# Designing a minibinder against ribosomal silencing factor RsfS

The target was ribosomal silencing factor RsfS.

Target sequence: MSNCQENIPSMNLEPSPSASNSHDLKIKTANKDVQACLKVVHEALTDVKAKDILELDVSTISNVADAIVIASGTSTRHVKALADNVADEARKAGFRPIGVEGERDAEWILIDLGFVVVHVMLPTARKFYDLESLWRAPESVA

Starting binder sequence: SSIERAFERQKRRAQRAIDAYKEAKKEGDEKDARRVRPFLIAFVRVGNHPKLEPIRKEVEEVLKQ

All structures and binding outcomes here were predicted by computation, and none was measured.

## Mutant 1

The binder edits were Gln10→Ala + Arg37→Val + Ile41→Thr, the first in helix 1 and the others in helix 2. The starting design had no reliable pose, so the original residues had no assignable partners.

Under these edits, predicted affinity went down. The mutant also lacked a trustworthy pose, leaving the decline unexplained. The starting design remained the current lead.

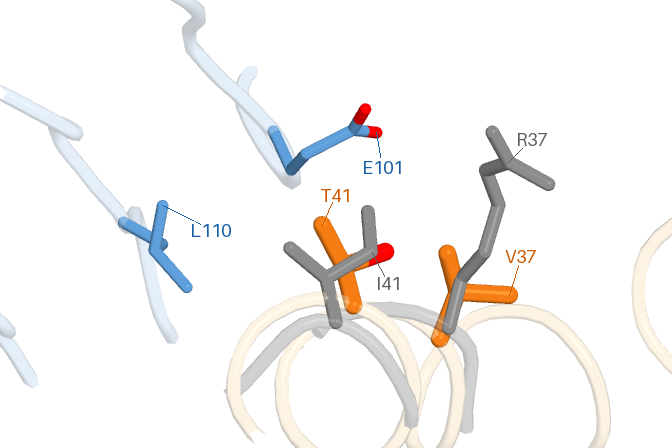
Binder edits Ile41→Thr and Arg37→Val near target Glu101 and Leu110, with old side chains gray, new ones orange and target residues blue. Only one of the repeated predictions is pictured each time, with dashes for its possible hydrogen bonds; the discussion ignores those that don't recur across predictions.

## Mutant 2

Asp32→Glu + Ala42→Ser + Asn48→Asp changed two positions in helix 2 and one in the following loop, again without known contacts.

The modelled combination appeared to enhance binding greatly, and it became the current lead. A definite pose emerged, with Asp48 hydrogen-bonding to target Ser62 and the Asn63 backbone. Ser42 only grazed target Leu110, His119 and Trp135, and Glu32 found no lasting partner. A short carboxylate accepts loop hydrogen bonds well, making Asp48 a plausible, though unisolated, cause.

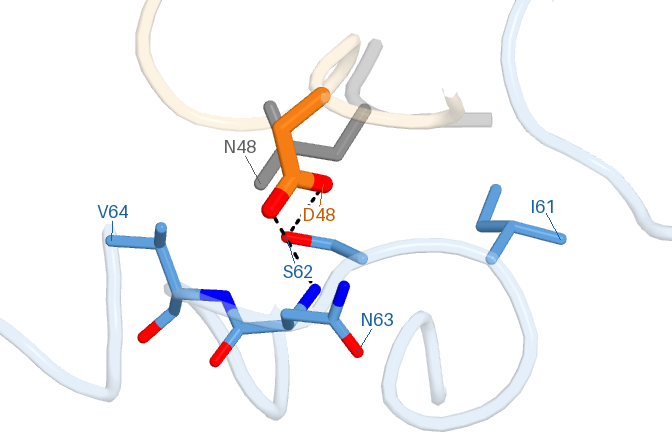
Binder edit Asn48→Asp beside target Ile61, Ser62, Asn63 and Val64.

## Mutant 3

Next came Ala6→Tyr + Ala20→Arg + Pro38→Met. In helix 1, Ala6 touched target Pro138 and Ala20 had no steady partner. In helix 2, Pro38 rested on target Glu101 and Trp108.

When these were introduced, predicted binding improved, and this mutant became the current lead. Tyr6 covered target Ile61, Ala137 and Pro138, Met38 added target Gly102, and Arg20 made no lasting contact. Binder Ser42 now met target Trp108 and binder Arg45 bonded to the target's Val64 backbone, although binder Arg37 lost its salt bridge to target Glu101. Greater surface coverage and removal of a helix-straining proline may both have helped.

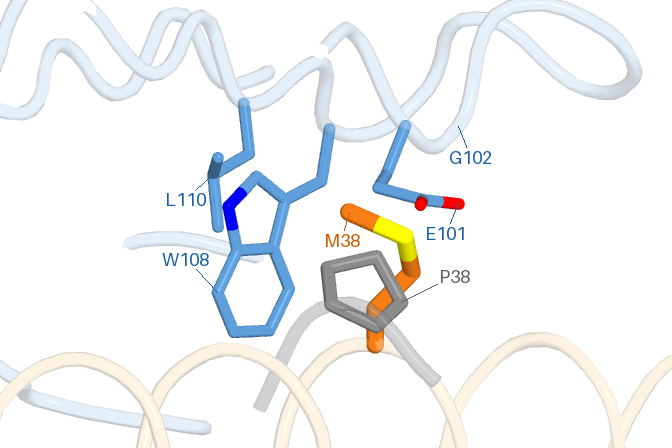
Binder edit Pro38→Met with target Glu101, Gly102, Trp108 and Leu110.

## Mutant 4

The edits were Arg9→Gln + Gln10→Leu + Phe39→Ile. From helix 1, Arg9 and Gln10 hydrogen-bonded to the target backbone at Ser133 and Leu134, respectively. From helix 2, Phe39 nestled against target Trp108, Tyr129, Leu131 and Leu134.

Under these edits, predicted affinity fell sharply, and the lead stayed unchanged. Gln9 and Leu10 lost both bonds, while Ile39 no longer reached either target leucine. Leucine's side chain cannot hydrogen-bond, and isoleucine probably underfilled a patch suited to an aromatic ring.

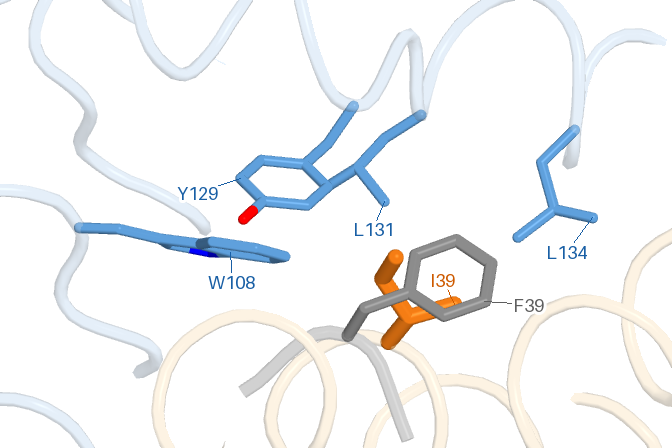
Binder edit Phe39→Ile among target Trp108, Tyr129, Leu131 and Leu134.

## Mutant 5

Arg9→Trp + Gln10→Glu + Asp48→Glu altered the same two helix 1 hydrogen-bond donors, plus the loop residue holding target Ser62, Asn63 and Val64.

The modelled trio appeared to impair binding severely and was discarded. No reliable pose remained, so any explanation was tentative. Glu10 could not donate glutamine's side-chain hydrogen bond, and Glu48 may have been too long for the target loop.

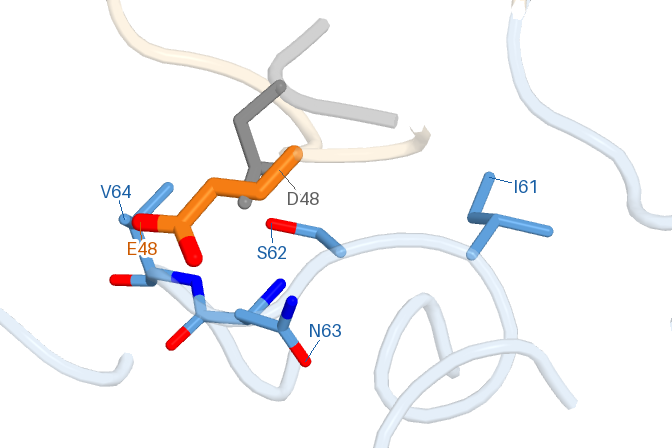
Binder edit Asp48→Glu, overlaid on the lead's pose, beside target Ile61, Ser62, Asn63 and Val64.

## Mutant 6

This mutant carried Arg45→Tyr + Val46→Thr + Pro50→Arg. In helix 2, Arg45 formed a salt bridge with target Asp112, touched Val117 and bonded to the Val64 and Gly114 backbones. Val46 lay against target Val58, Ile68 and Trp135. Pro50, in helix 3, had no steady partner.

With these in the current lead, predicted binding declined steeply, so they were dropped. Tyr45 leaned on target Leu110 and Asp112 without arginine's polar bonds, Thr46 lost target Ile68, and Arg50 stayed unengaged. Losing the charge pair and placing a hydroxyl among hydrophobic residues were both likely costs.

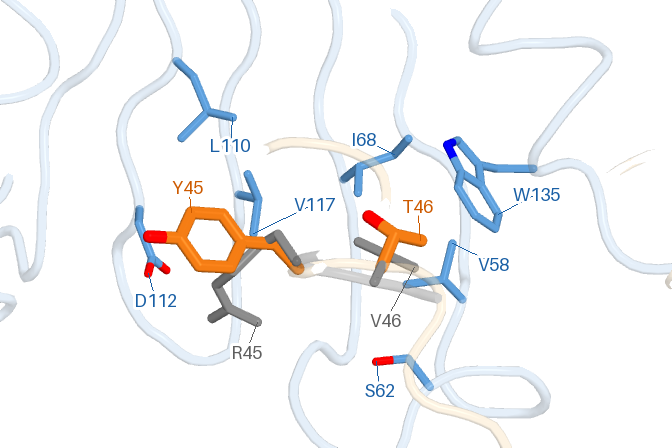
Binder edits Arg45→Tyr and Val46→Thr with target Val58, Ile68, Asp112, Val117 and Trp135.

## Mutant 7

The edits were Arg9→Gln + Arg16→Glu + Arg35→Met. Arg9 bonded to target Ser133, while Arg16, also in helix 1, had no steady partner. Arg35, in helix 2, paired with target Glu107 and bonded through its own backbone to Tyr129.

Under these edits, predicted affinity held about steady, and the lead was retained. Gln9 merely brushed the target, Glu16 stayed free, and Met35 settled against target Glu107, Trp108 and Tyr129. Both lost arginine interactions seemed dispensable, pointing to position 10 or 39 as the problem in mutant 4.

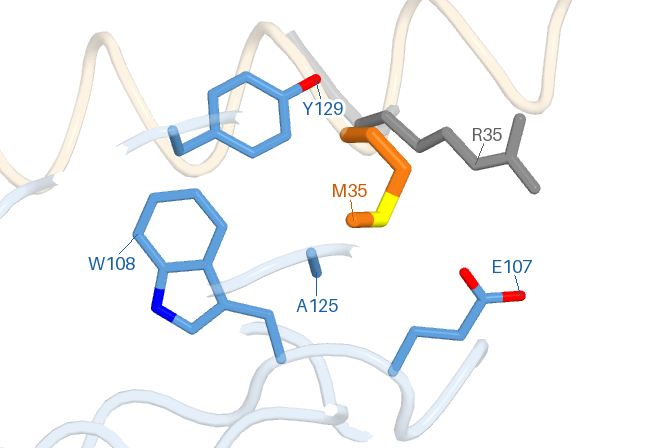
Binder edit Arg35→Met near target Glu107, Trp108, Ala125 and Tyr129.

## Mutant 8

Arg35→Gly + Ser42→Thr + Asp48→Thr replaced the binder's partners for target Glu107, Trp108 and the Ser62 loop, respectively.

The modelled set appeared to impair binding greatly and was not kept. Gly35 made little contact, and Thr42 shifted to target His119 and Trp135. Thr48 kept the bond to target Asn63 but lost Ser62. A weaker loop grip, crowding at position 42 or glycine loosening helix 2 could each have contributed.

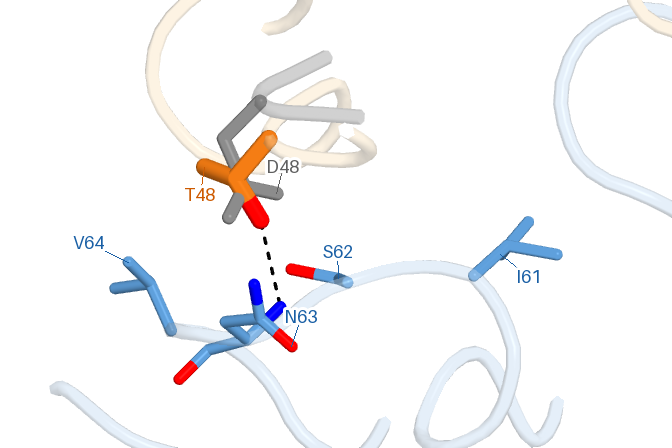
Binder edit Asp48→Thr beside target Ile61, Ser62, Asn63 and Val64.

## Mutant 9

The edits were Arg13→Met + Arg34→Trp + Phe43→Val. Arg13, in helix 1, bonded to the target's Tyr129 backbone and touched Leu134. In helix 2, Arg34 paired with target Asp105 while lying near the like-charged Arg104, and Phe43 rested on target Trp135.

When these were introduced, predicted binding declined markedly, and the lead stood. Met13 touched target Ser133 and Leu134 without hydrogen-bonding, Trp34 met only target Gly102, and Val43 scarcely reached Trp135. The loss of two polar links and an aromatic contact probably added up.

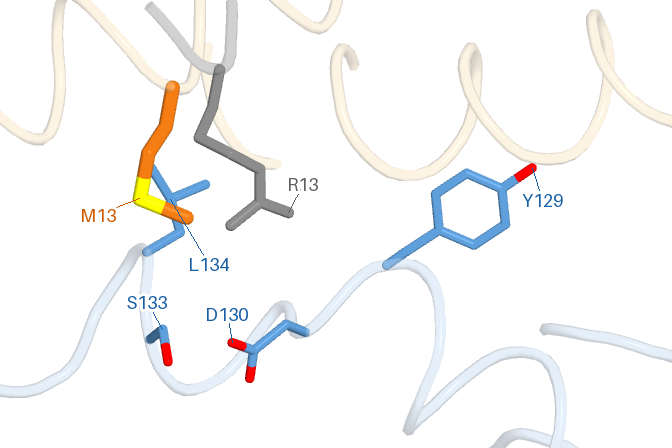
Binder edit Arg13→Met with target Tyr129, Asp130, Ser133 and Leu134.

## Mutant 10

In Tyr6→Trp + Ile41→Val + Arg45→Ala, the original residues respectively covered target Ile61, Ala137 and Pro138, touched Glu101, and paired with Asp112.

Under these edits, predicted affinity dropped heavily, and the mutant was set aside. Trp6 remained well engaged, adding a bond to the target's Arg136 backbone, and Val41 still touched Glu101. Ala45 kept only target Val117, making the loss of arginine's polar network the likeliest cause.

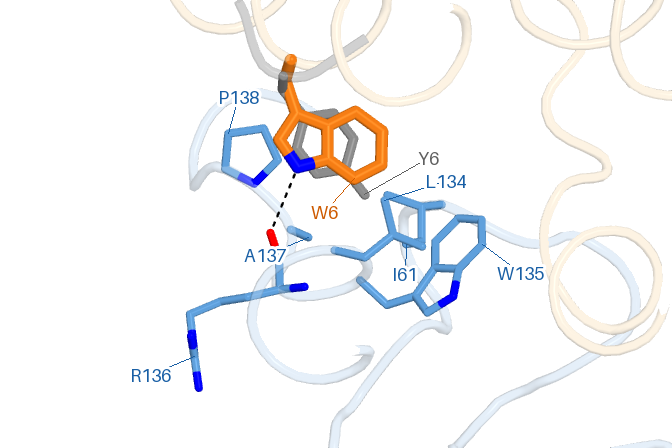
Binder edit Tyr6→Trp near target Ile61, Trp135, Arg136, Ala137 and Pro138.

## Mutant 11

Arg9→Glu + Arg35→Ser + Pro50→Ala changed the binder's partners for target Ser133 and Glu107, along with the unengaged proline.

The modelled edits appeared to leave binding essentially unaffected, and the lead did not change. Glu9 and Ala50 had no lasting contacts, while Ser35 hydrogen-bonded to target Tyr129. Binder Tyr6 and Arg13 gained bonds to the target backbone, perhaps compensating. Even charge reversal at position 9 seemed tolerable.

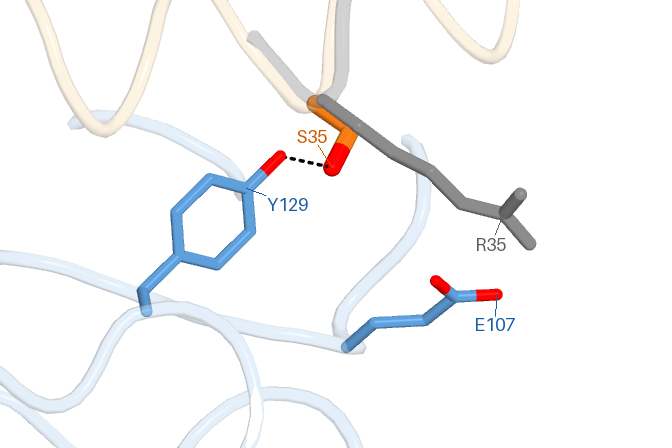
Binder edit Arg35→Ser near target Glu107 and Tyr129.

## Mutant 12

The edits were Arg35→Lys + Phe39→Ile + Asp48→Gln. The old residues engaged target Glu107, the hydrophobic patch around Trp108, and the Ser62 loop, respectively.

When these entered the current lead, predicted binding declined drastically, and they were rejected. No dependable pose survived. Since position 35 had tolerated methionine and serine, suspicion fell on the missing ring at 39 and the longer, neutral side chain at 48.

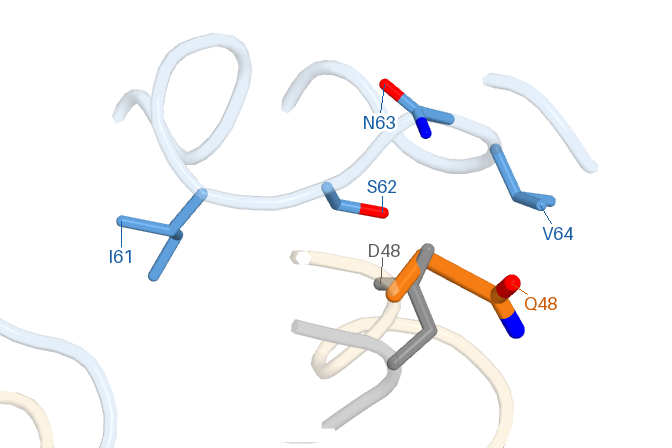
Binder edit Asp48→Gln beside target Ile61, Ser62, Asn63 and Val64.

## Mutant 13

Tyr6→Phe + Met38→Ile + Arg45→Tyr altered the residues facing target Pro138, Trp108 and Asp112, respectively.

Under these edits, predicted affinity went far down, leaving the lead in place. Phe6 preserved tyrosine's contacts, and Ile38 traded target Glu101 for Leu110. Tyr45 touched target Leu110, Asp112 and Val117 but again made no polar bonds, suggesting that bulk could not replace arginine's charge and hydrogen-bond donors.

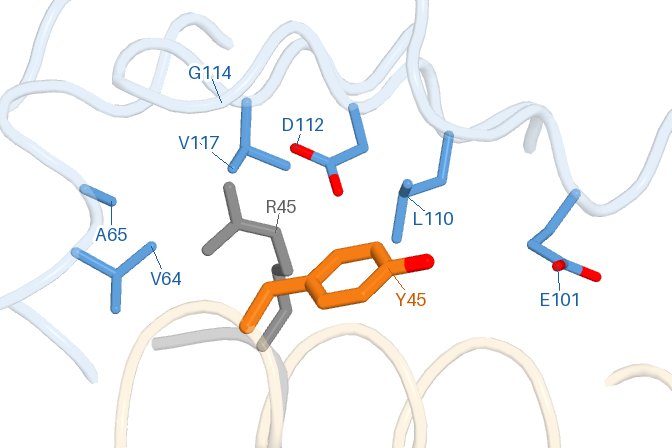
Binder edit Arg45→Tyr with target Val64, Leu110, Asp112, Gly114 and Val117.

## Mutant 14

Val36→Thr + Arg45→Asp + Val46→Glu all lay in helix 2. Val36 grazed target Tyr129, Arg45 paired with Asp112, and Val46 sat against Val58, Ile68 and Trp135.

The modelled combination appeared to impair binding profoundly and was abandoned. It gave no credible pose. In the lead's arrangement, Asp45 would presumably have repelled target Asp112, and Glu46 would have buried a charge among hydrophobic residues.

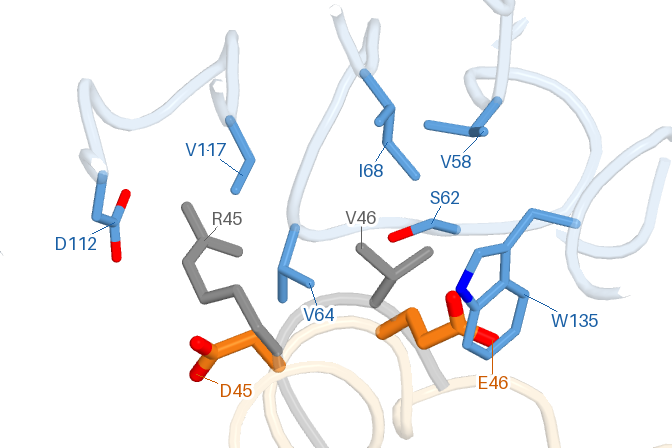
Binder edits Val46→Glu and Arg45→Asp, overlaid on the lead's pose, near target Val58, Ile68, Asp112 and Trp135.

## Mutant 15

The edits were Arg34→Met + Phe43→Tyr + Pro50→Glu. Arg34 paired with target Asp105, Phe43 lay on Trp135, and Pro50 was unengaged.

When these were introduced, predicted binding declined, and the lead was kept. Met34 and Glu50 had no stable partners, while Tyr43 touched target Leu134 and Trp135. Binder Arg45 lost its bond to target Val64. The missing salt bridge or the added hydroxyl may have been responsible.

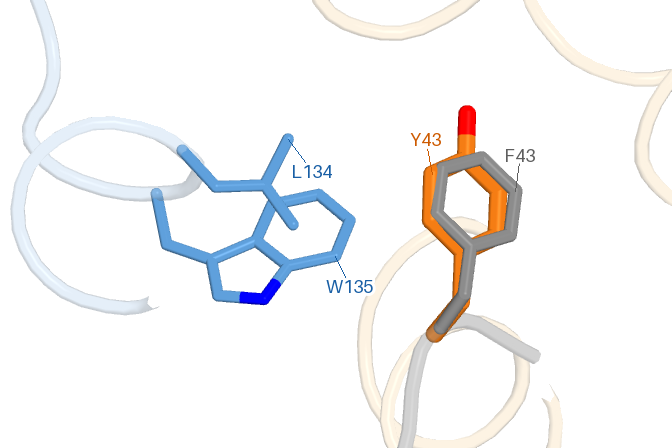
Binder edit Phe43→Tyr against target Leu134 and Trp135.

## Mutant 16

Tyr6→Asp + Phe43→Met + Asp48→Gly replaced the residues contacting target Pro138, Trp135 and the Ser62 loop, respectively.

Under these edits, predicted affinity fell substantially, and they were not adopted. All three new residues only skimmed the target, and binder Gln10 lost its bond to target Leu134. New contacts, including a salt bridge from binder Arg45 to target Glu101, apparently could not offset losing two rings and the loop's carboxylate.

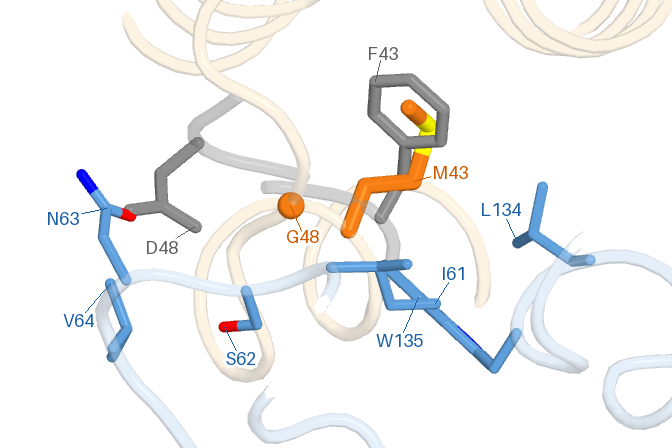
Binder edits Asp48→Gly and Phe43→Met near target Ser62, Asn63, Leu134 and Trp135.

## What the predictions favored

Mutant 3 was the best design, with a confidently modelled interface and predicted binding far above the start. It carried Ala6→Tyr + Ala20→Arg + Asp32→Glu + Pro38→Met + Ala42→Ser + Asn48→Asp.

Final binder sequence: SSIERYFERQKRRAQRAIDRYKEAKKEGDEKEARRVRMFLISFVRVGDHPKLEPIRKEVEEVLKQ

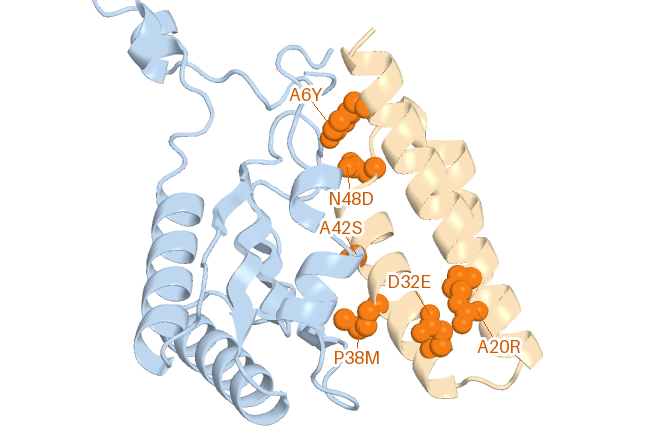
The final complex, with the target pale blue, the binder pale orange and side chains differing from the start as orange spheres.

Because edits came in groups, individual preferences remained inferences. The predictions favored two polar anchors on the binder: Arg45, for target Asp112 and nearby backbone, and a short carboxylate, Asp48, for target Ser62 and Asn63. Every mutant that replaced either in the final lead fared far worse.

Hydrophobic contact came from binder Phe39 and Met38 at target Trp108, Phe43 at Trp135, Val46 at Val58 and Ile68, and an aromatic residue at position 6 over Ile61 and Pro138. Binder Gln10 and Arg13 donated hydrogen bonds to the target backbone, and Arg34 paired with target Asp105. Binder positions 9, 16, 35 and 50 tolerated at least some changes.

The predictions argued against lengthening or neutralizing Asp48, removing the positive charge at 45, shrinking the aromatic side chains, or placing polar groups at 46.